Engineer: The target is a Mycobacterium fatty-acid-CoA ligase, or possibly one domain of it: MLARMDGVADAAVIGVPDQRLGEVGRAFVVARPGTGLDEASVIAYTREHLANFKTPRSVRFVDVLPRNAAGKVSKPQLRELG

The starting binder is an antibody Fv: VH: QVQLQQSGAELVKPGASVKLSCKASGYTGTDPKMYWVKQRPGQGLEWIGEINVKKDKTNFNEKFKSKATLTVDKSSSTAYMQLSSLTSEDSAVYYCTRGRGIPYWGQGTLVTVSA VL: DIQMTQSPASLSVSVGETVTITCRASENILGSVAWYQQKQGKSPQLLVYAAYNLLDGVPSRFSGSGSGTQYSLKINSLQSEDFGSYYCQHKSPKSTTFGGGTKLEIK

This is the structural model for those sequences.
Amino acid sequence: MLARMDGVADAAVIGVPDQRLGEVGRAFVVARPGTGLDEASVIAYTREHLANFKTPRSVRFVDVLPRNAAGKVSKPQLRELG
Amino acid sequence: QVQLQQSGAELVKPGASVKLSCKASGYTGTDPKMYWVKQRPGQGLEWIGEINVKKDKTNFNEKFKSKATLTVDKSSSTAYMQLSSLTSEDSAVYYCTRGRGIPYWGQGTLVTVSA
Amino acid sequence: DIQMTQSPASLSVSVGETVTITCRASENILGSVAWYQQKQGKSPQLLVYAAYNLLDGVPSRFSGSGSGTQYSLKINSLQSEDFGSYYCQHKSPKSTTFGGGTKLEIK
Repeated sequence: MLARMDGVADAAVIGVPDQRLGEVGRAFVVARPGTGLDEASVIAYTREHLANFKTPRSVRFVDVLPRNAAGKVSKPQLRELG
Repeated sequence: QVQLQQSGAELVKPGASVKLSCKASGYTGTDPKMYWVKQRPGQGLEWIGEINVKKDKTNFNEKFKSKATLTVDKSSSTAYMQLSSLTSEDSAVYYCTRGRGIPYWGQGTLVTVSA
Repeated sequence: DIQMTQSPASLSVSVGETVTITCRASENILGSVAWYQQKQGKSPQLLVYAAYNLLDGVPSRFSGSGSGTQYSLKINSLQSEDFGSYYCQHKSPKSTTFGGGTKLEIK
């Protein structure tokens, strides 16, 4: 799970449309303040540690992951972020 | 270690302009934004605006759009805020800030506007 | 822009008491709240980000809570070093808003 990566406070991966592949993964990451996370390091981490999951093609750094009333990440609201 | 070193205190007359600086050292983060915050004596924090140093784009609090101009010199890693047409309302401490979640704050620059 | 209304404006309390500071947003901000402590004469310091997460090194007596439009910072068993001013903050892609602040005075 991406949330175990150093400097990641919270994370979610969703599928987003892609013209060439139909759908690709996009990671949404809440970084711990003061860390130097970037997109390349997150993608590299997922390739090394999450072989059973679709490796994200892009990363969005967000201030918070939106959650529904049940406490689960809201994928519709994440898609609106990017 | 990240440091935001701000320029020294300013004593200025009404109607003048002042240019404040904020030099970042040790910052290796990827958040491209620098933020500026005003605090009058004994009062709260007010966001002035921000500059995206990579895209060269600014966003301002409407209150400060005609008061403040934000620029950056990438070669020296220094951000600037110019305050124009100074009045006593502009007497305050001004902070620069940076980083995802905004953990890094400069020490503040005191501006005193006095006749 | 989103407005952040913080209460109380000031509070006089004794060491050992529990304090709750509240911030109300003009619309749902989905937990996008940070809390800062400012001691007299110093720059603000981040305590809590994303409503619930303590910055490393912040004592566990601090906690953030809330959802939707209302969020709180709680200080259990107040210590003498905790007095000062506290601010909530909401940040969006285009703007940043601070609450009006809470001055916490030791009685």

Where do they meet?

Analyst: Every structure and outcome here is a prediction, with no binding measurements behind it. Numbering is sequential along each chain. HC and LC mark the binder's heavy and light chains, and unmarked residues are the target's.

The site is mostly loops. Target P33 lies among HC P103, LC L46, LC Y49 and LC L55. The HC follows that loop from G34 to D38 and also reaches F61, while the LC meets A9, D63, V64, P66 and Q77.

Engineer: Does combining HC R100N, LC G31L and LC L55Y make the binder stick better?

Analyst: No, predicted binding is far worse, so the start remains the baseline. HC R100 in CDR-H3 rests against F61, LC G31 grazes V64, and LC L55 covers P33. The new design cannot be placed reliably on the target, leaving the cause open.

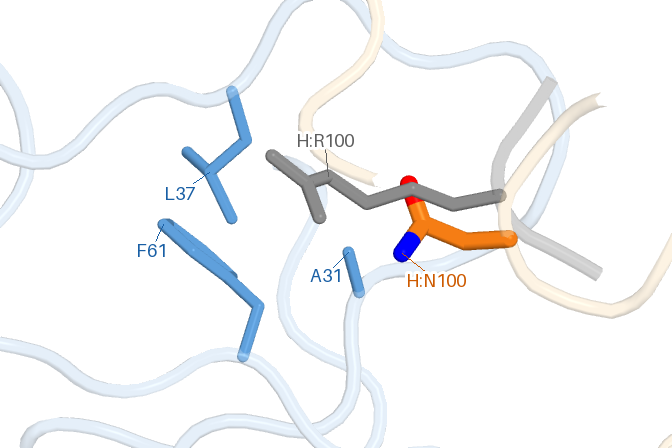
HC R100N beside target A31, L37 and F61, with the old side chain gray, the new one orange and target residues blue. Throughout, dashed lines are the polar contacts of just the one model drawn; the text counts only contacts that most of the models share.

Engineer: Is the design with LC L30N, LC A50Y and LC K91Y a stronger binder?

Analyst: No, it is predicted to be much weaker. In the baseline, LC L30 contacts P66 and Q77, LC A50 sits against V64, and LC K91 forms a salt bridge with D63. Tyrosine cannot replace that charge and may be too large for the alanine's space, but there is no dependable complex to check.

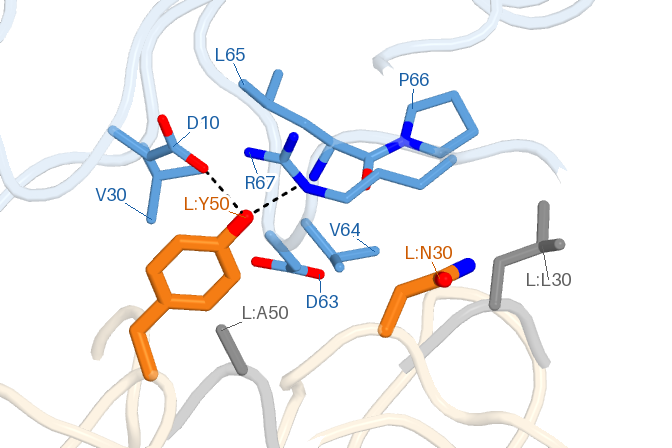
LC A50Y and LC L30N with target D10, V30 and D63 through R67.

Engineer: Would you keep HC Y104V or drop it?

Analyst: Drop it; computed binding suffers. This CDR-H3 tyrosine lies against G34 and hydrogen-bonds to its backbone. Valine is shorter and has no hydroxyl, so it probably cannot do either job, though its placement is uncertain.

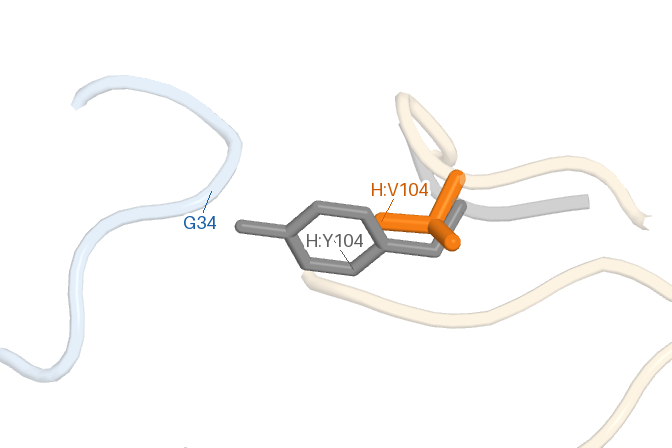
HC Y104V beside target G34.

Engineer: Do HC G29Y, HC T30V and LC Y49Q improve binding?

Analyst: No, they make modelled binding much worse, with no clear binding geometry. Originally, HC G29 brushes G36, HC T30 touches D38 and hydrogen-bonds to the L37 backbone, and framework residue LC Y49 spans A9, R32 and P33. Losing the threonine hydroxyl, losing the broad ring or enlarging the glycine could each contribute.

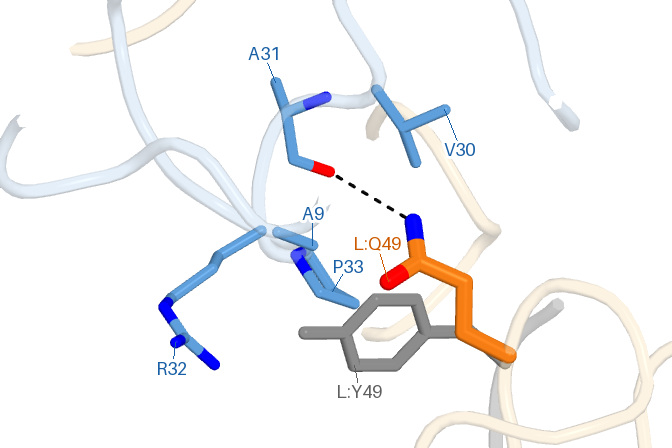
LC Y49Q with target A9 and V30 through P33.

Engineer: Does LC L55N with LC T96V give a stronger binder?

Analyst: No, it is expected to bind about as well, and the baseline stays. Asparagine at LC 55 in CDR-L2 keeps leucine's contact with P33, suggesting that this position tolerates a polar group. LC 96 in CDR-L3 makes no consistent target contact with either side chain.

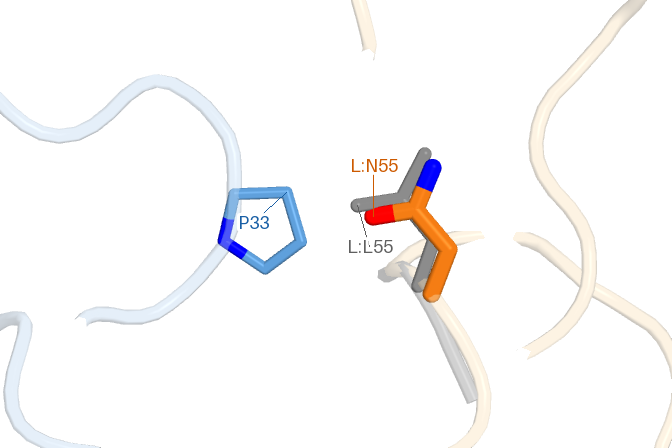
LC L55N beside target P33.

Engineer: Keep or drop HC K33N, HC P103A and LC S32P?

Analyst: Drop them; predicted binding falls sharply. HC K33 has no lasting target contact, HC P103 rests on P33, and LC S32 skims D63 and V64. Removing one proline and adding another could reshape both CDR-H3 and CDR-L1, but the resulting complex is too uncertain to tell.

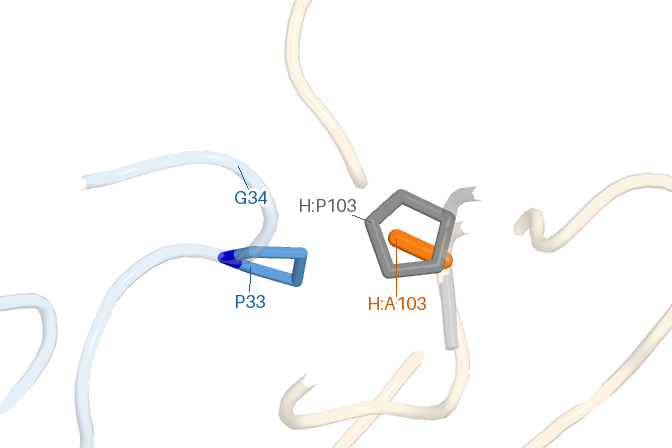
HC P103A with target P33 and G34.

Engineer: Do LC L30F and LC N53F help the binder hold the target?

Analyst: Yes, predicted binding improves, and this becomes the baseline. LC F30 in CDR-L1 keeps leucine's contacts with P66 and Q77. In CDR-L2, LC F53 lies against A9 and D10, where asparagine makes no regular contact. The rings plausibly bury more surface, though their contributions cannot be separated.

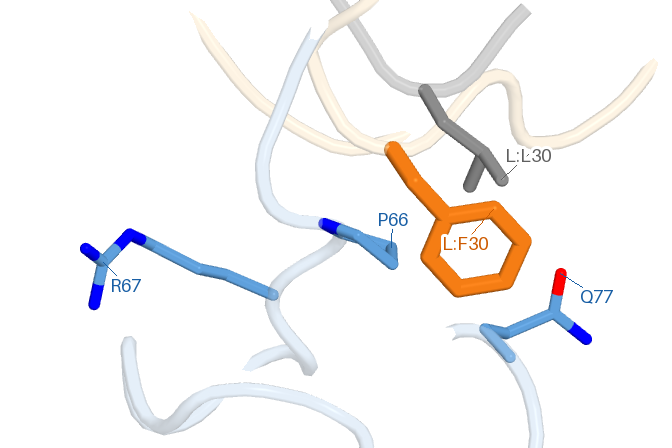
LC L30F with target P66, R67 and Q77.

Engineer: Is the binder stronger with LC Y49I, LC A50M and LC F53L?

Analyst: No, it is computed to be far weaker. The baseline sets LC Y49 against A9, V30, R32 and P33, LC A50 against V64, and LC F53 against A9 and D10. No trustworthy arrangement emerges afterward. Removing two flat rings while enlarging the alanine may spoil the fit.

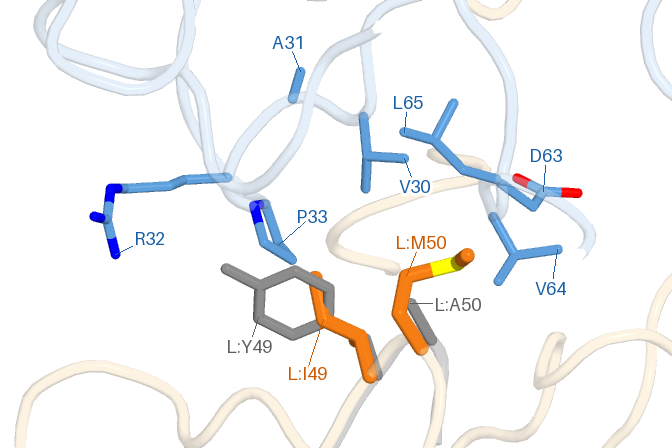
LC Y49I and LC A50M, laid onto the earlier design's pose, with target V30 through P33 and D63 through L65.

Engineer: Would you keep HC G29E?

Analyst: Keep it; modelled binding improves, making this the baseline. The CDR-H1 glycine only brushes T35, whereas glutamate settles against G36. The hydrogen bond to the L37 backbone also passes from HC T30 to HC R100. Glutamate forms no salt bridge, so added contact or a repositioned loop is a likelier explanation than charge pairing.

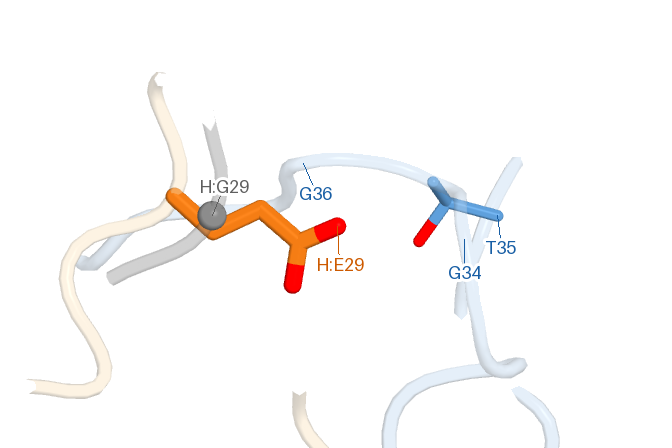
HC G29E with target G34, T35 and G36.

Engineer: Does the binder stick better with HC Y104I, LC F30L and LC G31I?

Analyst: No, predicted binding is much worse. Beforehand, LC F30 covers P66 and Q77, while HC Y104 just reaches G34 and LC G31 just reaches V64. A branched side chain in place of glycine might strain CDR-L1, but two rings also disappear, and no reliable structure distinguishes these effects.

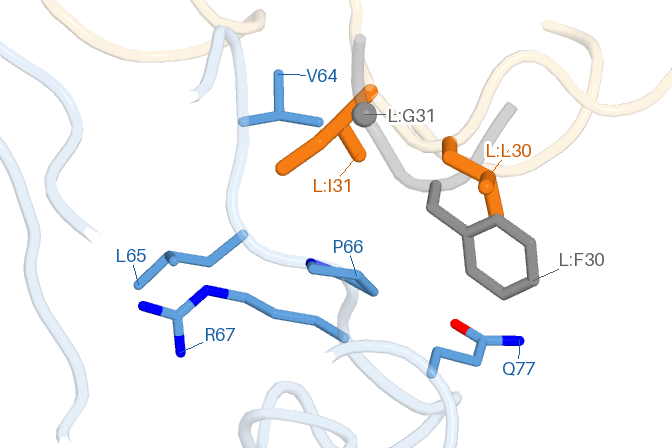
LC F30L and LC G31I with target V64 through R67 and Q77.

Engineer: Is the design with LC S32N, LC L55N and LC T96I stronger?

Analyst: Yes, it is predicted to be stronger, and all three enter the baseline. LC N32 sits against D63 and V64, which the shorter serine only skims. LC N55 eases away from P33, LC 96 still lacks a consistent contact, and HC E29 shifts from G36 to T35. The fuller contact at LC 32 may help, but no design isolates it.

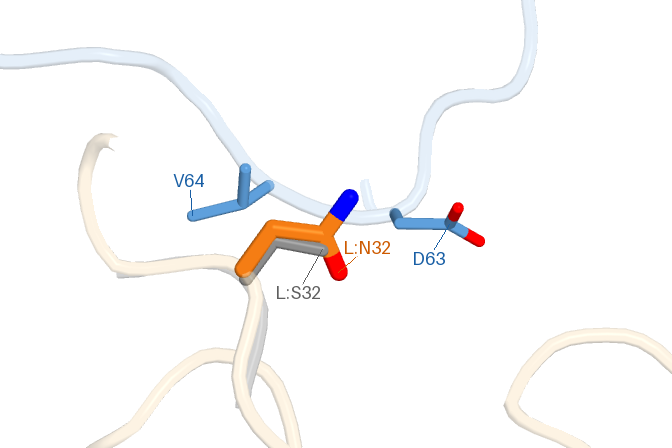
LC S32N with target D63 and V64.

Engineer: Should HC T30Y with LC N32D stay or go?

Analyst: Drop the pair; computed binding suffers. HC Y30 turns marginal contacts with L37 and D38 into close ones and hydrogen-bonds to D38, while HC E29 gains a hydrogen bond to the G34 backbone. LC D32 retains V64 but puts a negative charge beside D63. That repulsion may outweigh the gains.

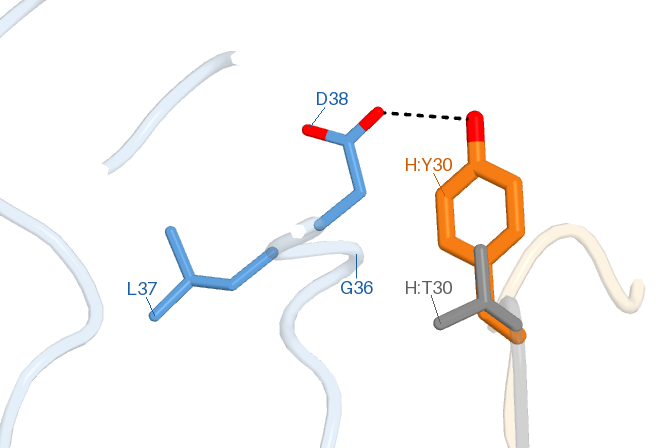
HC T30Y with target G36, L37 and D38.

Engineer: Do HC E29G and LC N32P improve binding?

Analyst: No, modelled binding is far worse. Glycine loosens the T35 contact, and proline keeps V64 but loses D63. HC T30 and HC Y104 regain hydrogen bonds to the L37 and G34 backbones, apparently without compensating. The reversal undoes an earlier gain, and proline may also constrain CDR-L1 unfavorably.

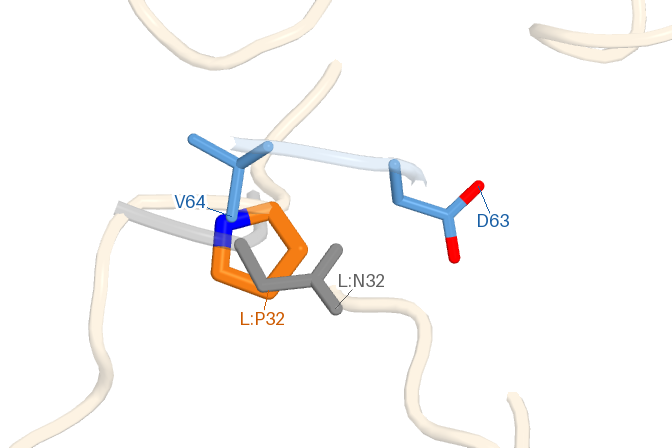
LC N32P with target D63 and V64.

Engineer: Does LC G31M with LC Y49I make a stronger binder?

Analyst: No, a much weaker one is predicted. LC I49 retains P33 but gives up tyrosine's contacts with A9, V30 and R32. LC M31, like glycine, only grazes V64, adding a faint touch on R67. LC N55 closes on P33 and LC F30 loses P66. The missing ring is a plausible cause, though methionine may share the blame.

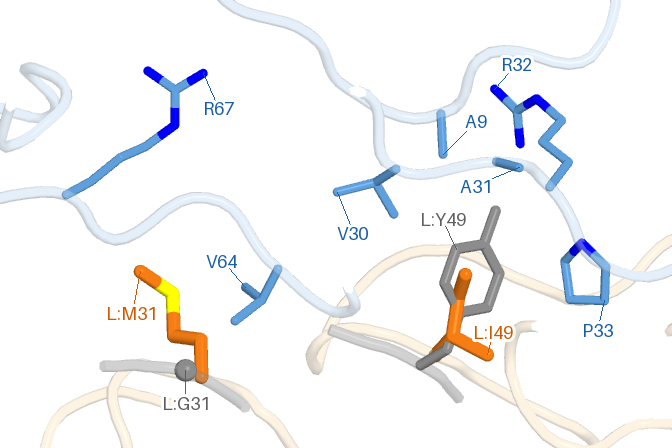
LC Y49I and LC G31M with target A9, V30 through P33, V64 and R67.

Engineer: Would you keep or drop HC Y104I with LC F53Y?

Analyst: Drop it; expected binding declines. HC I104 loses the light touch on G34. LC Y53 stays against A9 and trades phenylalanine's packing at D10 for a hydrogen bond. HC T30 gains contact with G36 and L37, including a backbone hydrogen bond, while HC E29 loses T35. These mixed changes do not clearly explain the decline.

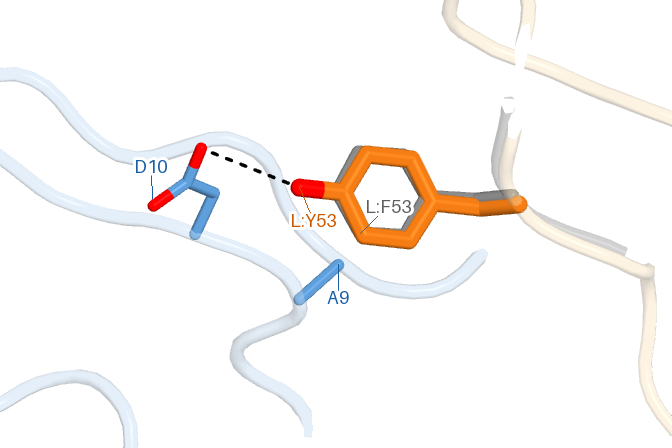
LC F53Y with target A9 and D10.

Engineer: Do HC P103A and LC K91S make it stick better?

Analyst: No, predicted binding worsens. Alanine still touches P33, but serine in CDR-L3 scarcely reaches D63, and the salt bridge is gone. LC L46 loses P33 and HC E29 loses T35, although HC R100 gains A31 and both HC E29 and HC Y104 hydrogen-bond to the G34 backbone. The lost charge pair or a looser CDR-H3 could be responsible.

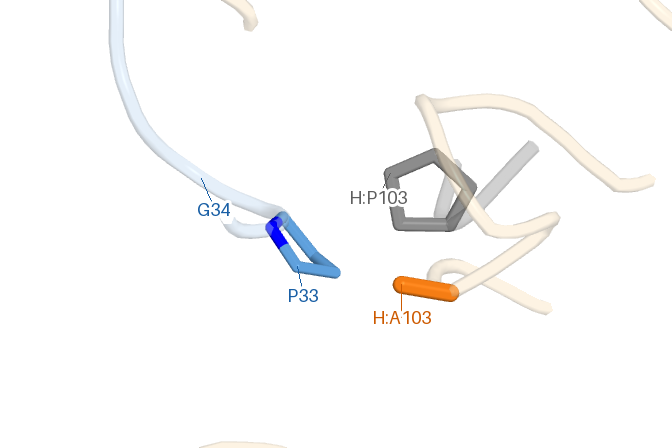
HC P103A beside target P33 and G34.

Engineer: Is the design with HC R100K, HC Y104F and LC F30K a stronger binder?

Analyst: No, it is computed to be weaker. HC K100 preserves arginine's F61 contact and L37 backbone hydrogen bond, and HC F104 sits more fully on G34. HC T30 regains its L37 bond while HC E29 loses T35. LC K30 leaves P66 and only brushes V64 and Q77, suggesting that a flexible, charged chain suits this patch less than a ring, though that effect is not isolated.

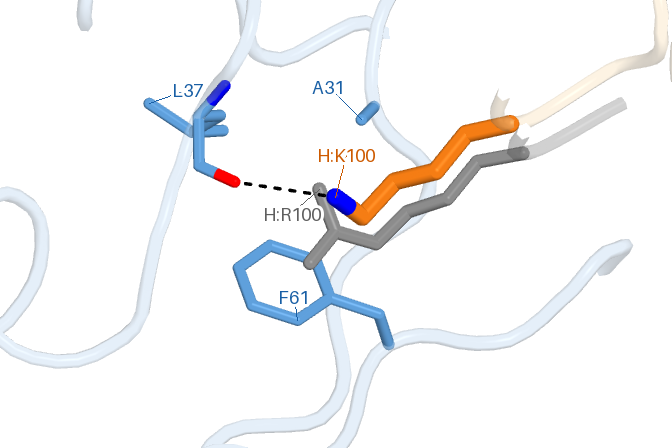
HC R100K with target A31, L37 and F61.

Engineer: Keep or drop HC T30S, HC R100K and LC A50L?

Analyst: Drop them; predicted binding suffers badly, and no credible bound arrangement appears. In the baseline, HC T30 skims L37 and D38, HC R100 engages L37 and F61, and LC A50 meets V64. Lysine preserves the HC 100 contacts in the previous design, so crowding by leucine is a reasonable but unproven suspicion.

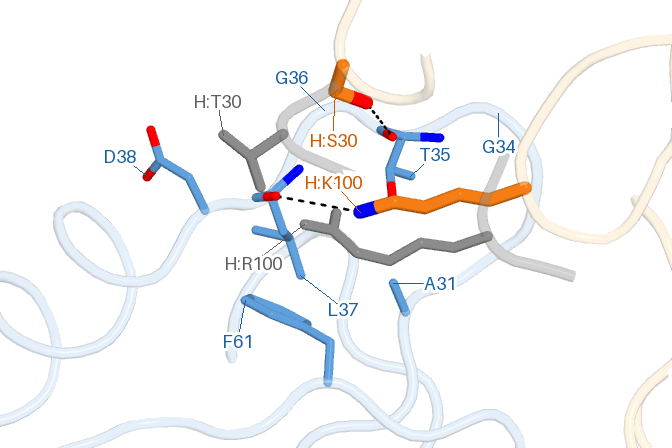
HC R100K and HC T30S with target A31, G34 through D38 and F61.

Engineer: Which design is best overall?

Analyst: The one carrying HC G29E, LC L30F, LC S32N, LC N53F, LC L55N and LC T96I: VH: QVQLQQSGAELVKPGASVKLSCKASGYTETDPKMYWVKQRPGQGLEWIGEINVKKDKTNFNEKFKSKATLTVDKSSSTAYMQLSSLTSEDSAVYYCTRGRGIPYWGQGTLVTVSA VL: DIQMTQSPASLSVSVGETVTITCRASENIFGNVAWYQQKQGKSPQLLVYAAYFLNDGVPSRFSGSGSGTQYSLKINSLQSEDFGSYYCQHKSPKSITFGGGTKLEIK

It is predicted to bind far better than the start, with moderate confidence in the interface.

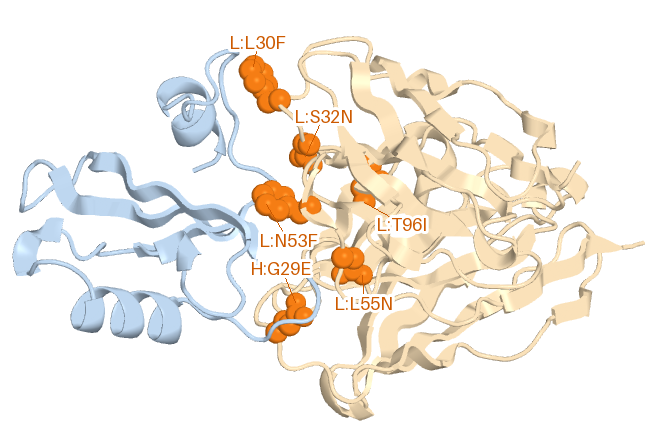
The whole final complex, with the target pale blue, the binder pale orange and side chains that differ from the start as orange spheres.

Engineer: What does this target want from a binder?

Analyst: The predictions favor aromatic rings on the LC: tyrosine at LC 49 across A9, V30, R32 and P33, phenylalanine at LC 53 against A9 and D10, and phenylalanine at LC 30 over P66 and Q77. HC P103 and LC L46 add nonpolar cover around P33, and the small LC A50 fits against V64.

They also favor complementary polar groups. LC K91 pairs with D63, neutral LC N32 sits beside it, and LC D56 forms a salt bridge with R32. On the HC, they favor glutamate over glycine at HC 29, tyrosine over valine at HC 104, and a long hydrogen-bond donor at HC 100 that reaches both F61 and the L37 backbone.

They disfavor designs that strip the LC rings, enlarge LC G31 or LC A50, remove the LC K91 charge, or put aspartate or proline at LC 32. Most of those warnings come from combined substitutions, so individual blame is tentative. Extra hydrogen bonds are no guarantee either, since several designs gain them and are still predicted to bind worse.